# Antibody edits at a mixed polar and nonpolar site on VasD

The target is the type VI secretion lipoprotein VasD from Rubellimicrobium mesophilum, possibly a single domain of it. The site poses a mixed chemical problem: acidic side chains and an arginine lie among small nonpolar residues and exposed backbone, spread over a short helical stretch, strands and loops. An antibody Fv has to cover this surface while supplying partners for the polar groups it buries.

Target sequence: MNPGSDGADRPLTLTVLQLRATGAFEGADFFALQAPETALGGDLVSATQVTLAPGASASTTIPLDPATTALGILGGFRDPAGKAFRVVTPVTPGESANLAVAVTASGVAVSAA

Starting heavy-chain and light-chain variable domains: VH: EVQLVQSGAEVKKPGASVKVSCKASGYTGGLLSSYWVRQAPGQGLEWIGEINLMNGNTNFNEKFKSRATLTVDTSTSTAYLELSSLRSEDTAVYYCARGVQMAYWGQGTLVTVSS VL: DIQMTQSPSSLSASVGDRVTITCKASQNIRFSLAWFQQKPGKAPKGLIRSADLLQSGVPSRFSGSGSGTDFTLTISSLQPEDFATYYCQQRSGYTLTFGQGTKVEIK

Structure prediction before any mutation:
């Protein structure tokens, strides 16, 4: 679900950003978020990247920093036009969470698993 | 854990170029950008620039913008700094760093520029 | 550019002393500040990120505080391995600037 300008599906990198504040993440456009450290500064606690081959799925476990109040999930789409390239979900510091991240033609979405 | 290993020391003449490599090994999932910093003898730390590991976009300290080139080879997890038109004041230890707010650093590469 | 000014540029202290190093930014950087430790001949090591978040493996005697323009690194009880040069570093927007460093020496 990551077609380029030629229409061919390409690998997609999902970036899971641990955030202590969400305003900069929610206010930035797709291109600013391609440099998350610049766009988010100290709001960014840590980052984890997962690369998905076309049609593949992946599972990963990420240690949650105590300072983290939300996760920002960013899709590294070749063509972000008309897609939900980011989603934010609150987390409770110190608690485990199971999340499912779906990638479709409409972009990224997150739900409780 | 992430380990960053840099290429060995270099001795160059003024006007030459140098290319320093920085290979990452271990878990790399949180490495968004590769940073380059130098330290002249007896001096503080000076940021040169950075390159985004996903898309290749660069951001430079203006002082170095015309002479520095940053590249990345994702297949080998190796970042490169090339600095051209070297002068004696470019003598320094060159460091690479990665991770949010430069959490991981390489061991440094001494570049000596002398006639 | 955002200028970062550290104070003092050097200090002498005894083991067990409480040490405070300050860093002042020329404009508001919120909490986009990190602290690094560097021993002679070694690469810098991260201590604090985001003004007050302790890096993994860093002893709890190190702490950071501040936001906006005024920031502090505190070592609550100085140990022999803490004699080093300390740098603050800002990352607000497209520039990245280090302070000039503070050398902590044995009295």
């Amino acid at each position: 679900m990551n077609p380029g300008s030629d229409g061919a599906d390409r690998p997609l990198t999902l970036t899971v950003l641990q955030l202590r504040a969400t305003g900069a993440f929610e206010g930035a456009d797709f291109f600013a978020l391609q440099a998350p450290e610049t766009a988010l500064g100290g709001d960014l606690v840590s980052a984890t990247q997962v690369t998905l081959a076309p049609g593949a799925s992946a599972s990963t476990t990420i240690p949650l920093d105590p300072a983290t109040t939300a996760l920002g999930i960013l899709g590294g789409f070749r063509d972000p036009a008309g897609k939900a390239f980011r989603v934010v979900t609150p987390v409770t510091p110190g608690e485990s969470a199971n999340l499912a991240v779906a990638v479709t033609a409409s972009g990224v979405a997150v739900s409780a698993a | 854990e992430v380990q960053l290993v840099q290429s060995g020391a270099e001795v160059k003449k003024p006007g030459a170029s140098v290319k320093v490599s920085c290979k990452a090994s271990g878990y790399t999932g949180g490495l968004l950008s590769s940073y380059w910093v130098r330290q002249a003898p007896g001096q503080g730390l000076e940021w040169i620039g950075e390159i985004n590991l996903m898309n290749g976009n660069t951001n430079f300290n203006e002082k170095f913008k015309s002479r520095a080139t940053l590249t990345v080879d994702t297949s080998t997890s190796t970042a490169y700094l090339e600095l051209s038109s070297l002068r004696s004041e470019d003598t320094a230890v060159y460091y690479c760093a990665r991770g949010v707010q430069m959490a991981y650093w390489g061991q440094g590469t001494l570049v000596t520029v002398s006639s | 550019d955002i200028q970062m000014t550290q104070s003092p540029s050097s200090l002498s202290a005894s083991v067990g002393d409480r040490v405070t190093i300050t860093c002042k930014a020329s404009q508001n950087i919120r909490f986009s500040l990190a602290w690094f430790q560097q021993k002679p001949g070694k690469a810098p090591k991260g201590l604090i990120r985001s003004a007050d978040l302790l890096q993994s493996g860093v002893p709890s005697r190190f702490s950071g505080s501040g936001s906006g323009t005024d920031f502090t690194l505190t070592i609550s009880s100085l140990q022999p391995e803490d004699f080093a040069t300390y740098y603050c570093q800002q990352r607000s927007g497209y520039t990245l600037t280090f302070g000039q460093g503070t050398k902590v020496e044995i009295k």

Binding has not been measured, and every structure and outcome here is a computational prediction. Numbering is sequential along each chain and follows no antibody scheme. Each design is compared with the parent, the best design up to that point.

## Heavy-chain G30->N + G99->I

Predicted binding is essentially unchanged, and the parent is kept. In CDR-H1, heavy-chain N30 only grazes target A47 and T48, as the glycine does. In CDR-H3, heavy-chain I99 likewise remains marginal to target E37. The added side chains find no firm partner, while light-chain F31 loses its packing against target R20.

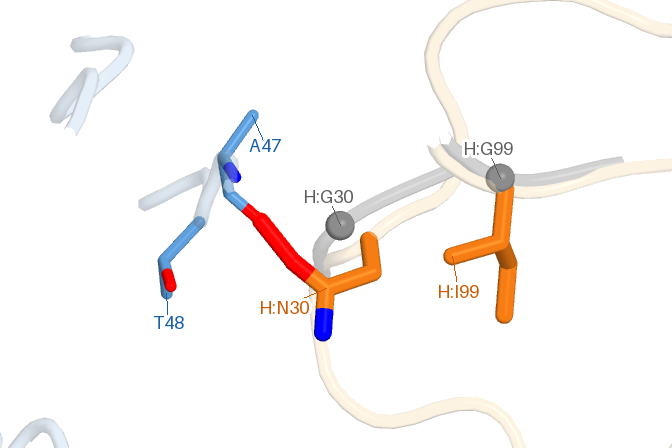
Heavy-chain G30->N + G99->I near target A47 and T48, with old side chains in gray, new ones in orange and target residues in blue. Throughout, dashed lines are the polar contacts of just the one model drawn; a bond that most other predictions lack is treated as absent in the text.

## Light-chain S50->F

This edit is predicted to impair binding and is not retained. In the parent, light-chain S50 of CDR-L2 hydrogen-bonds through its backbone to target R20, and it both rests against target G42 and hydrogen-bonds to that residue's backbone. With phenylalanine, the complex cannot be modelled reliably. A small polar residue probably suits this close approach to the target loop, where a ring adds bulk and offers no hydroxyl.

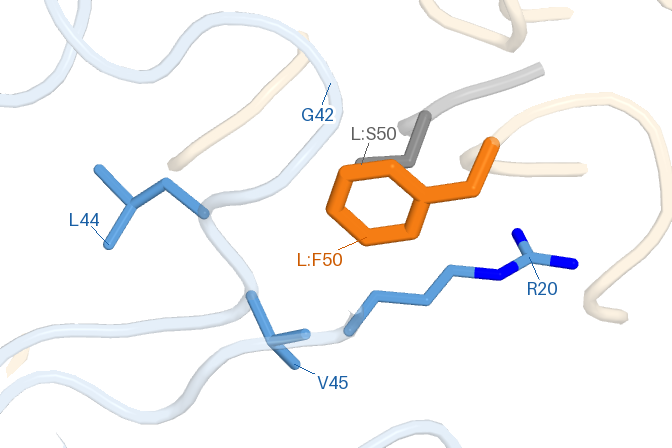
Light-chain S50->F with target R20, G42, L44 and V45.

## Heavy-chain Y27->H + light-chain L53->I

The design outperforms the parent in silico and replaces it. Heavy-chain position 27 in CDR-H1 has no persistent target contact as either residue. In CDR-L2, light-chain I53 lies against target V45 and A67 just as leucine does, preserving a nonpolar match. Elsewhere, heavy-chain S33 loses its hydrogen bond to target E37, and heavy-chain M54 loses contact with target Q49. These contacts do not explain the gain, and neither edit can be credited alone.

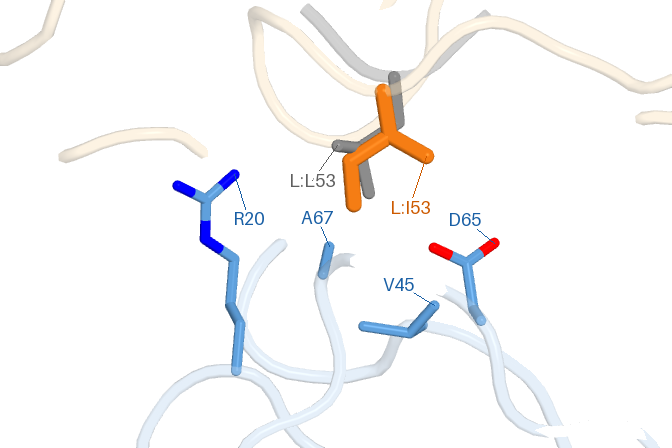
Light-chain L53->I with target R20, V45, D65 and A67.

## Heavy-chain V100->I

The design is level with the parent in predicted binding, so valine stays. Heavy-chain V100 in CDR-H3 sits against target L44 and S46. Isoleucine keeps these contacts and also reaches target E37, while heavy-chain M54 gains contact with target P36. The position appears to accept either branched aliphatic residue, perhaps because extra hydrocarbon beside a glutamate adds little.

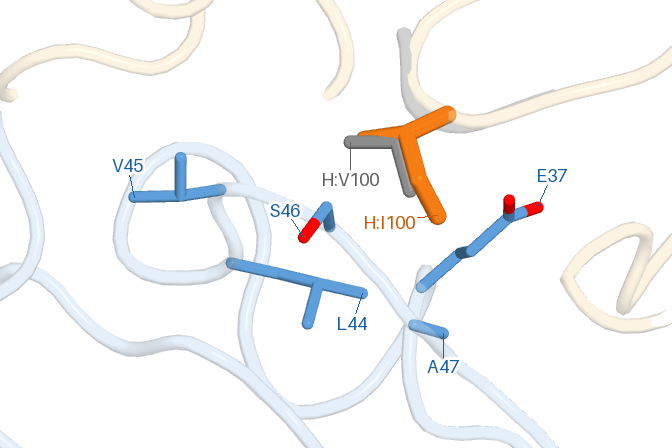
Heavy-chain V100->I with target E37, L44, V45, S46 and A47.

## Heavy-chain Y35->H + light-chain R30->F + F31->L

Predicted binding is sharply reduced, and the edits are discarded. In the parent, heavy-chain Y35 of CDR-H1 hydrogen-bonds to target E37. In CDR-L1, light-chain R30 forms a salt bridge with target D43, and light-chain F31 covers target R20, G42 and D43. The edited Fv has no dependable placement on the target. Shortening a hydrogen-bond donor, removing a positive charge and giving up an aromatic face could each contribute.

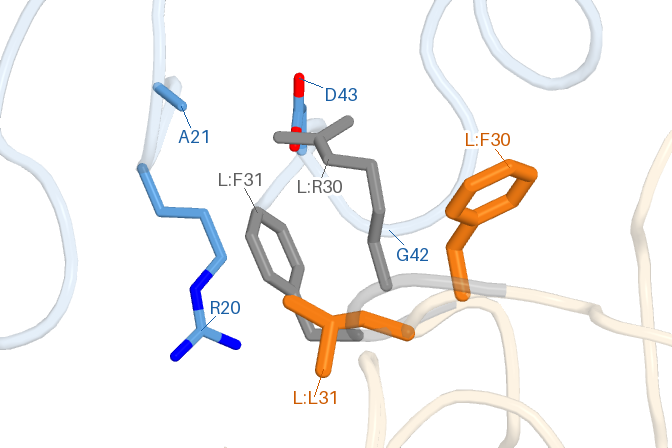
Light-chain R30->F + F31->L with target R20, A21, G42 and D43.

## Heavy-chain S33->F + light-chain S32->F

This pair underperforms severely in silico and is dropped. The parent's heavy-chain S33 in CDR-H1 is only in slight contact with target E37, while light-chain S32 in CDR-L1 hydrogen-bonds to the backbone of target G42. With both phenylalanines present, the binding geometry is uncertain. Crowding or the loss of hydroxyl groups may be responsible, but the effect cannot be assigned to either position.

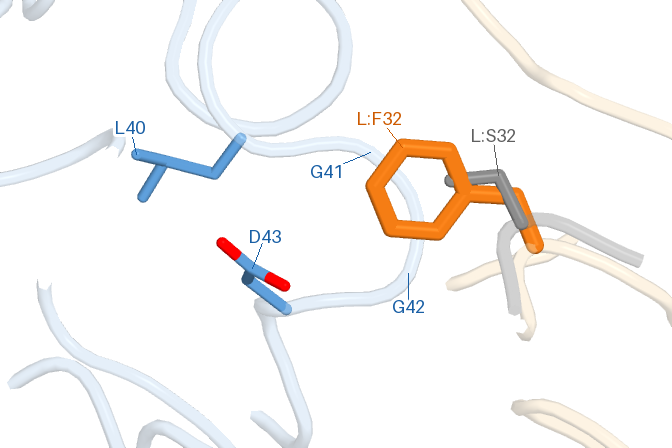
Light-chain S32->F with target L40, G41, G42 and D43.

## Heavy-chain N52->F

The edit is predicted to improve binding, and this design becomes the parent. Heavy-chain N52 in CDR-H2 hydrogen-bonds to the backbone of target Q34, whereas phenylalanine lies against target A35. Nearby, heavy-chain M54 gains packing with target Q34 and P36. Because the edit is made alone, the gain belongs to it. Nonpolar coverage of this helical region appears to be worth more than the exposed hydrogen bond, which water can also supply.

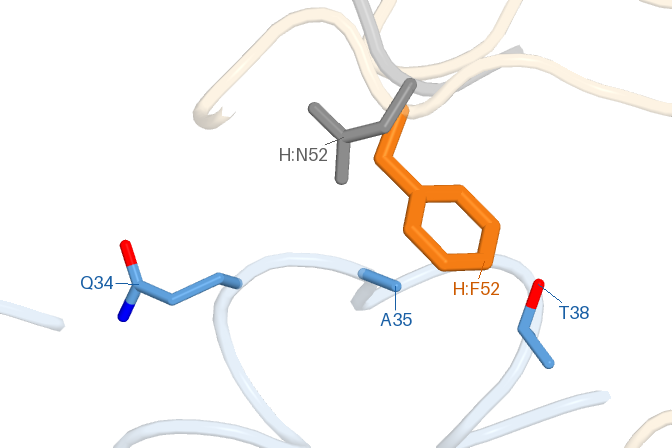
Heavy-chain N52->F with target Q34, A35 and T38.

## Heavy-chain E50->Q + light-chain I53->E + R91->D

Predicted binding falls steeply, and the parent stands. Before the edits, heavy-chain E50 in CDR-H2 and light-chain R91 in CDR-L3 each hydrogen-bond to target T38, and light-chain I53 contacts target A67. Afterwards, no credible complex is obtained. The edits alter the charges around the threonine and put a carboxylate at a nonpolar contact. Adding acidic groups against an already acidic site is a plausible cause, although the edits are not separated.

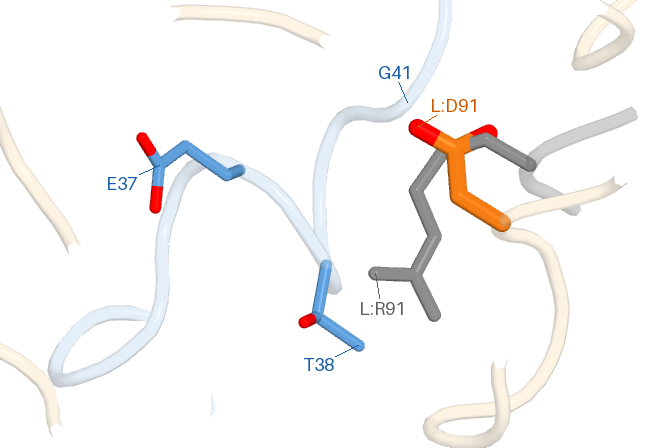
Light-chain R91->D with target E37, T38 and G41.

## Heavy-chain G30->I

The design underperforms in silico and is set aside. Heavy-chain G30 skims target E37, A47, T48 and Q49, and isoleucine remains just as peripheral while no longer reaching E37. Heavy-chain L32 loses the backbone hydrogen bond it makes to target E37 in the parent, although heavy-chain S33 gains hydrogen bonds and Y35 gains packing with that glutamate. Since asparagine was tolerated here in an earlier paired edit, glycine does not seem essential. The branched side chain may instead shift CDR-H1 unfavorably.

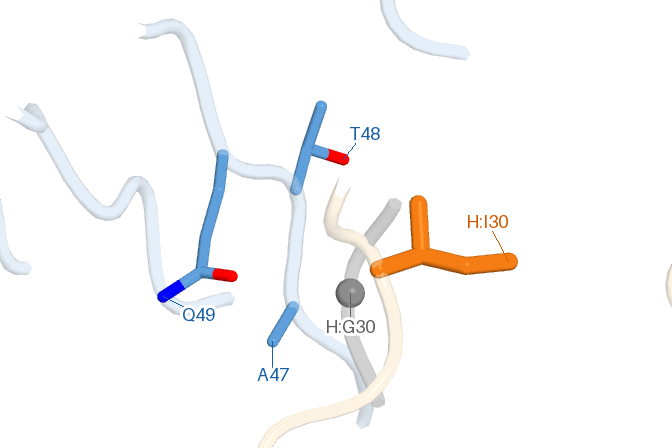
Heavy-chain G30->I with target A47, T48 and Q49.

## Heavy-chain M54->N

Predicted binding is reduced, so methionine is retained. In CDR-H2, heavy-chain M54 lies across target Q34 and P36. Asparagine still touches Q34 and adds hydrogen bonds to its backbone and side chain, but no longer contacts P36. As at heavy-chain position 52, nonpolar contact seems more valuable here than hydrogen bonding, probably because it shields the proline ring from water.

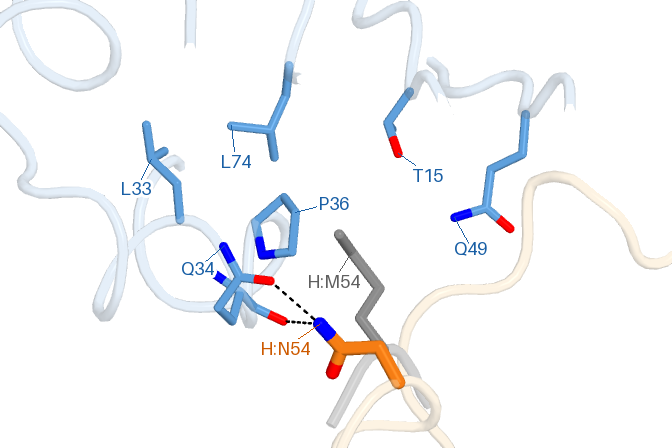
Heavy-chain M54->N with target L33, Q34, P36 and Q49.

## Heavy-chain N55->L + light-chain S50->R + D52->E

These edits are predicted to impair binding severely and are not carried forward. The parent's heavy-chain N55 in CDR-H2 only brushes target Q34. In CDR-L2, light-chain S50 engages target R20 and G42, and light-chain D52 forms a salt bridge with R20. The edited complex cannot be placed with confidence. Arginine at position 50 brings bulk and like charge beside target R20, while glutamate at 52 keeps the charge but changes its reach. Either could disturb this region, and a heavy-chain contribution is not excluded.

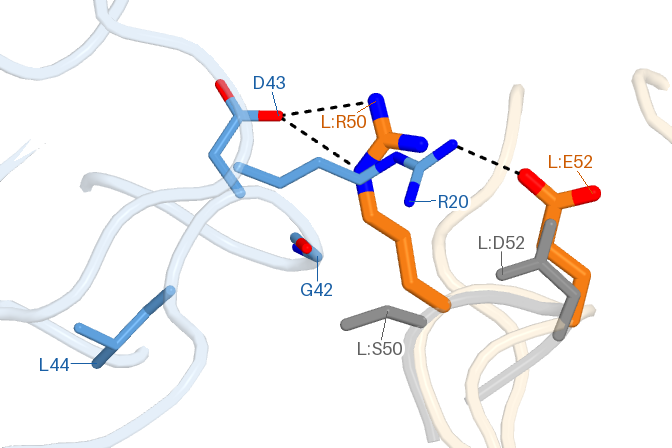
Light-chain S50->R + D52->E with target R20, G42, D43 and L44.

## Heavy-chain M54->S + light-chain S50->Q + G93->H

The design underperforms by a wide margin in silico, leaving the parent in place. The edits remove the methionine that covers target Q34 and P36, enlarge the serine against target G42, and add a ring in CDR-L3 where glycine has only glancing contact with target T38. No reliable arrangement results. Every larger residue tried at light-chain position 50, whether aromatic, charged or neutral and polar, accompanies this uncertainty. That suggests a size limit, though only phenylalanine is tested alone.

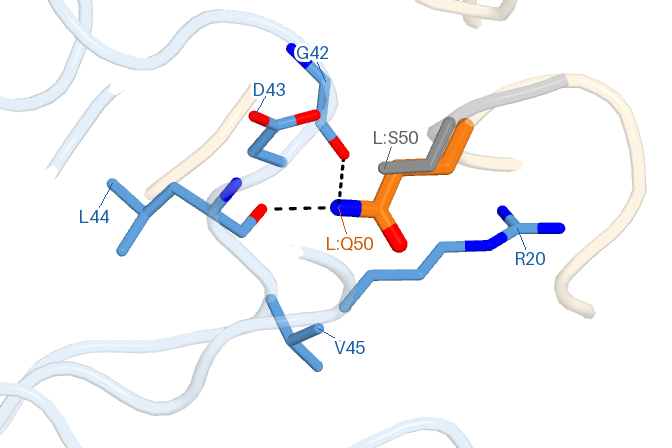
Light-chain S50->Q with target R20, G42, D43, L44 and V45.

## Heavy-chain F52->Y + light-chain S32->W

Predicted binding is reduced, and neither edit is kept. Heavy-chain Y52 extends the contact with target A35 to Q34 and P36. Light-chain W32 gives up the serine's hydrogen bond to the target G42 backbone, but spreads over target A24 and L40 through D43 and hydrogen-bonds to D43. Heavy-chain Q101 also gains a hydrogen bond to the target L44 backbone. The broader contacts do not account for the decline, although the lost backbone bond may matter. An aromatic residue can evidently be modelled at light-chain position 32, so bulk there is unlikely to explain the earlier phenylalanine pair by itself.

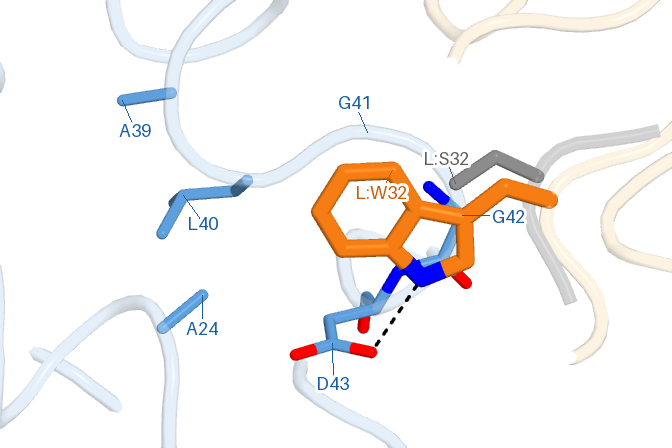
Light-chain S32->W with target A24, L40, G41, G42 and D43.

## Heavy-chain G29->Q + light-chain R49->Y + G93->Q

The combination is predicted to impair binding strongly and is rejected. In CDR-H1, heavy-chain Q29 turns a marginal position into one that contacts target T48 and hydrogen-bonds to the Q49 backbone. Light-chain Q93, like glycine, scarcely meets target T38. In the framework, light-chain R49 hydrogen-bonds to the target V45 backbone and forms a salt bridge with target D65; tyrosine instead rests on V45 and makes a neutral hydrogen bond to D65.

Heavy-chain L32 also loses its backbone bond to target E37, while heavy-chain S33 and light-chain R91 gain contacts with E37 and heavy-chain Q101 bonds to the target L44 backbone. Loss of the arginine's charge pairing is a reasonable explanation, but it is not isolated.

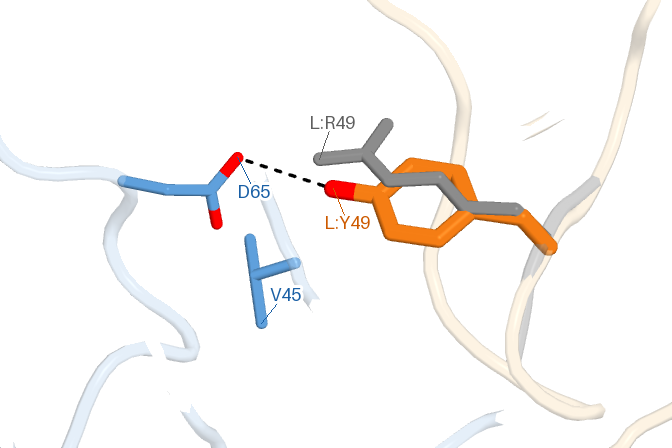
Light-chain R49->Y with target V45 and D65.

## Heavy-chain H27->P + S34->V + light-chain T95->S

Predicted binding is improved, and all three edits are carried forward. Heavy-chain positions 27 and 34 in CDR-H1 and light-chain position 95 in CDR-L3 make no sustained target contact before or after. Direct contacts therefore do not explain the result. Proline restricts the backbone and valine adds nonpolar volume, so an effect on loop shape is possible, but the individual contributions are unknown.

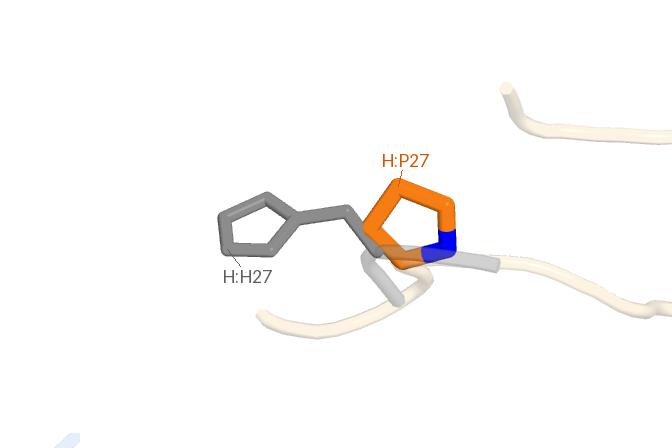
Heavy-chain H27->P, with no target residue close enough to be drawn.

## The final design and what the predictions favor

That design is the best overall. It far outperforms the starting Fv in silico, and its interface is modelled with confidence. Relative to the start, it carries heavy-chain Y27->P + S34->V + N52->F and light-chain L53->I + T95->S.

Final sequences: VH: EVQLVQSGAEVKKPGASVKVSCKASGPTGGLLSVYWVRQAPGQGLEWIGEIFLMNGNTNFNEKFKSRATLTVDTSTSTAYLELSSLRSEDTAVYYCARGVQMAYWGQGTLVTVSS VL: DIQMTQSPSSLSASVGDRVTITCKASQNIRFSLAWFQQKPGKAPKGLIRSADILQSGVPSRFSGSGSGTDFTLTISSLQPEDFATYYCQQRSGYSLTFGQGTKVEIK

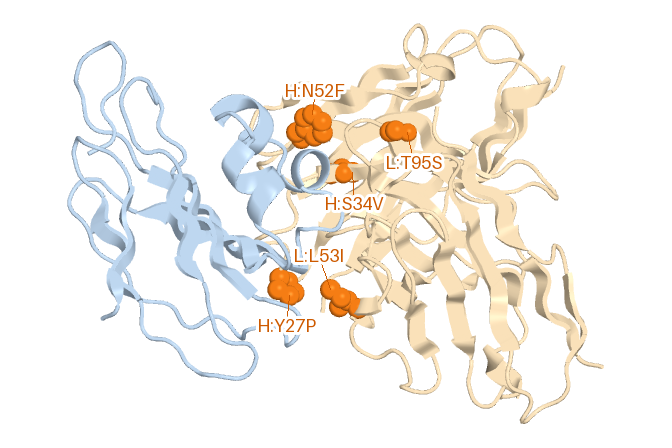
The whole final complex, with the target in pale blue, the binder in pale orange and side chains that differ from the start as orange spheres.

The predictions favor nonpolar coverage of target Q34, A35 and P36 by heavy-chain F52 and M54, each supported by a single-edit comparison. Aliphatic residues complete the packing: heavy-chain L32 against target P36, E37 and Q49, valine or isoleucine at heavy-chain position 100 against target L44, and light-chain I53 against target V45 and A67.

The favored designs also keep light-chain R30, R49 and D52 paired with target D43, D65 and R20, respectively. Heavy-chain Y35 and the L32 backbone hydrogen-bond to target E37, while heavy-chain E50 and light-chain R91 hydrogen-bond to target T38. Light-chain S32 and S50 meet the target G42 backbone, with the F31 ring alongside. Apart from S50, these polar and aromatic residues are edited only in combination, so their individual importance is less certain.

The predictions argue against enlarging light-chain S50, placing isoleucine at heavy-chain position 30, shortening heavy-chain M54 to a polar residue, and combining edits that disrupt the charge pairs. Additional contacts alone do not reliably improve predicted binding, and loop positions that never engage the target can still be worth varying.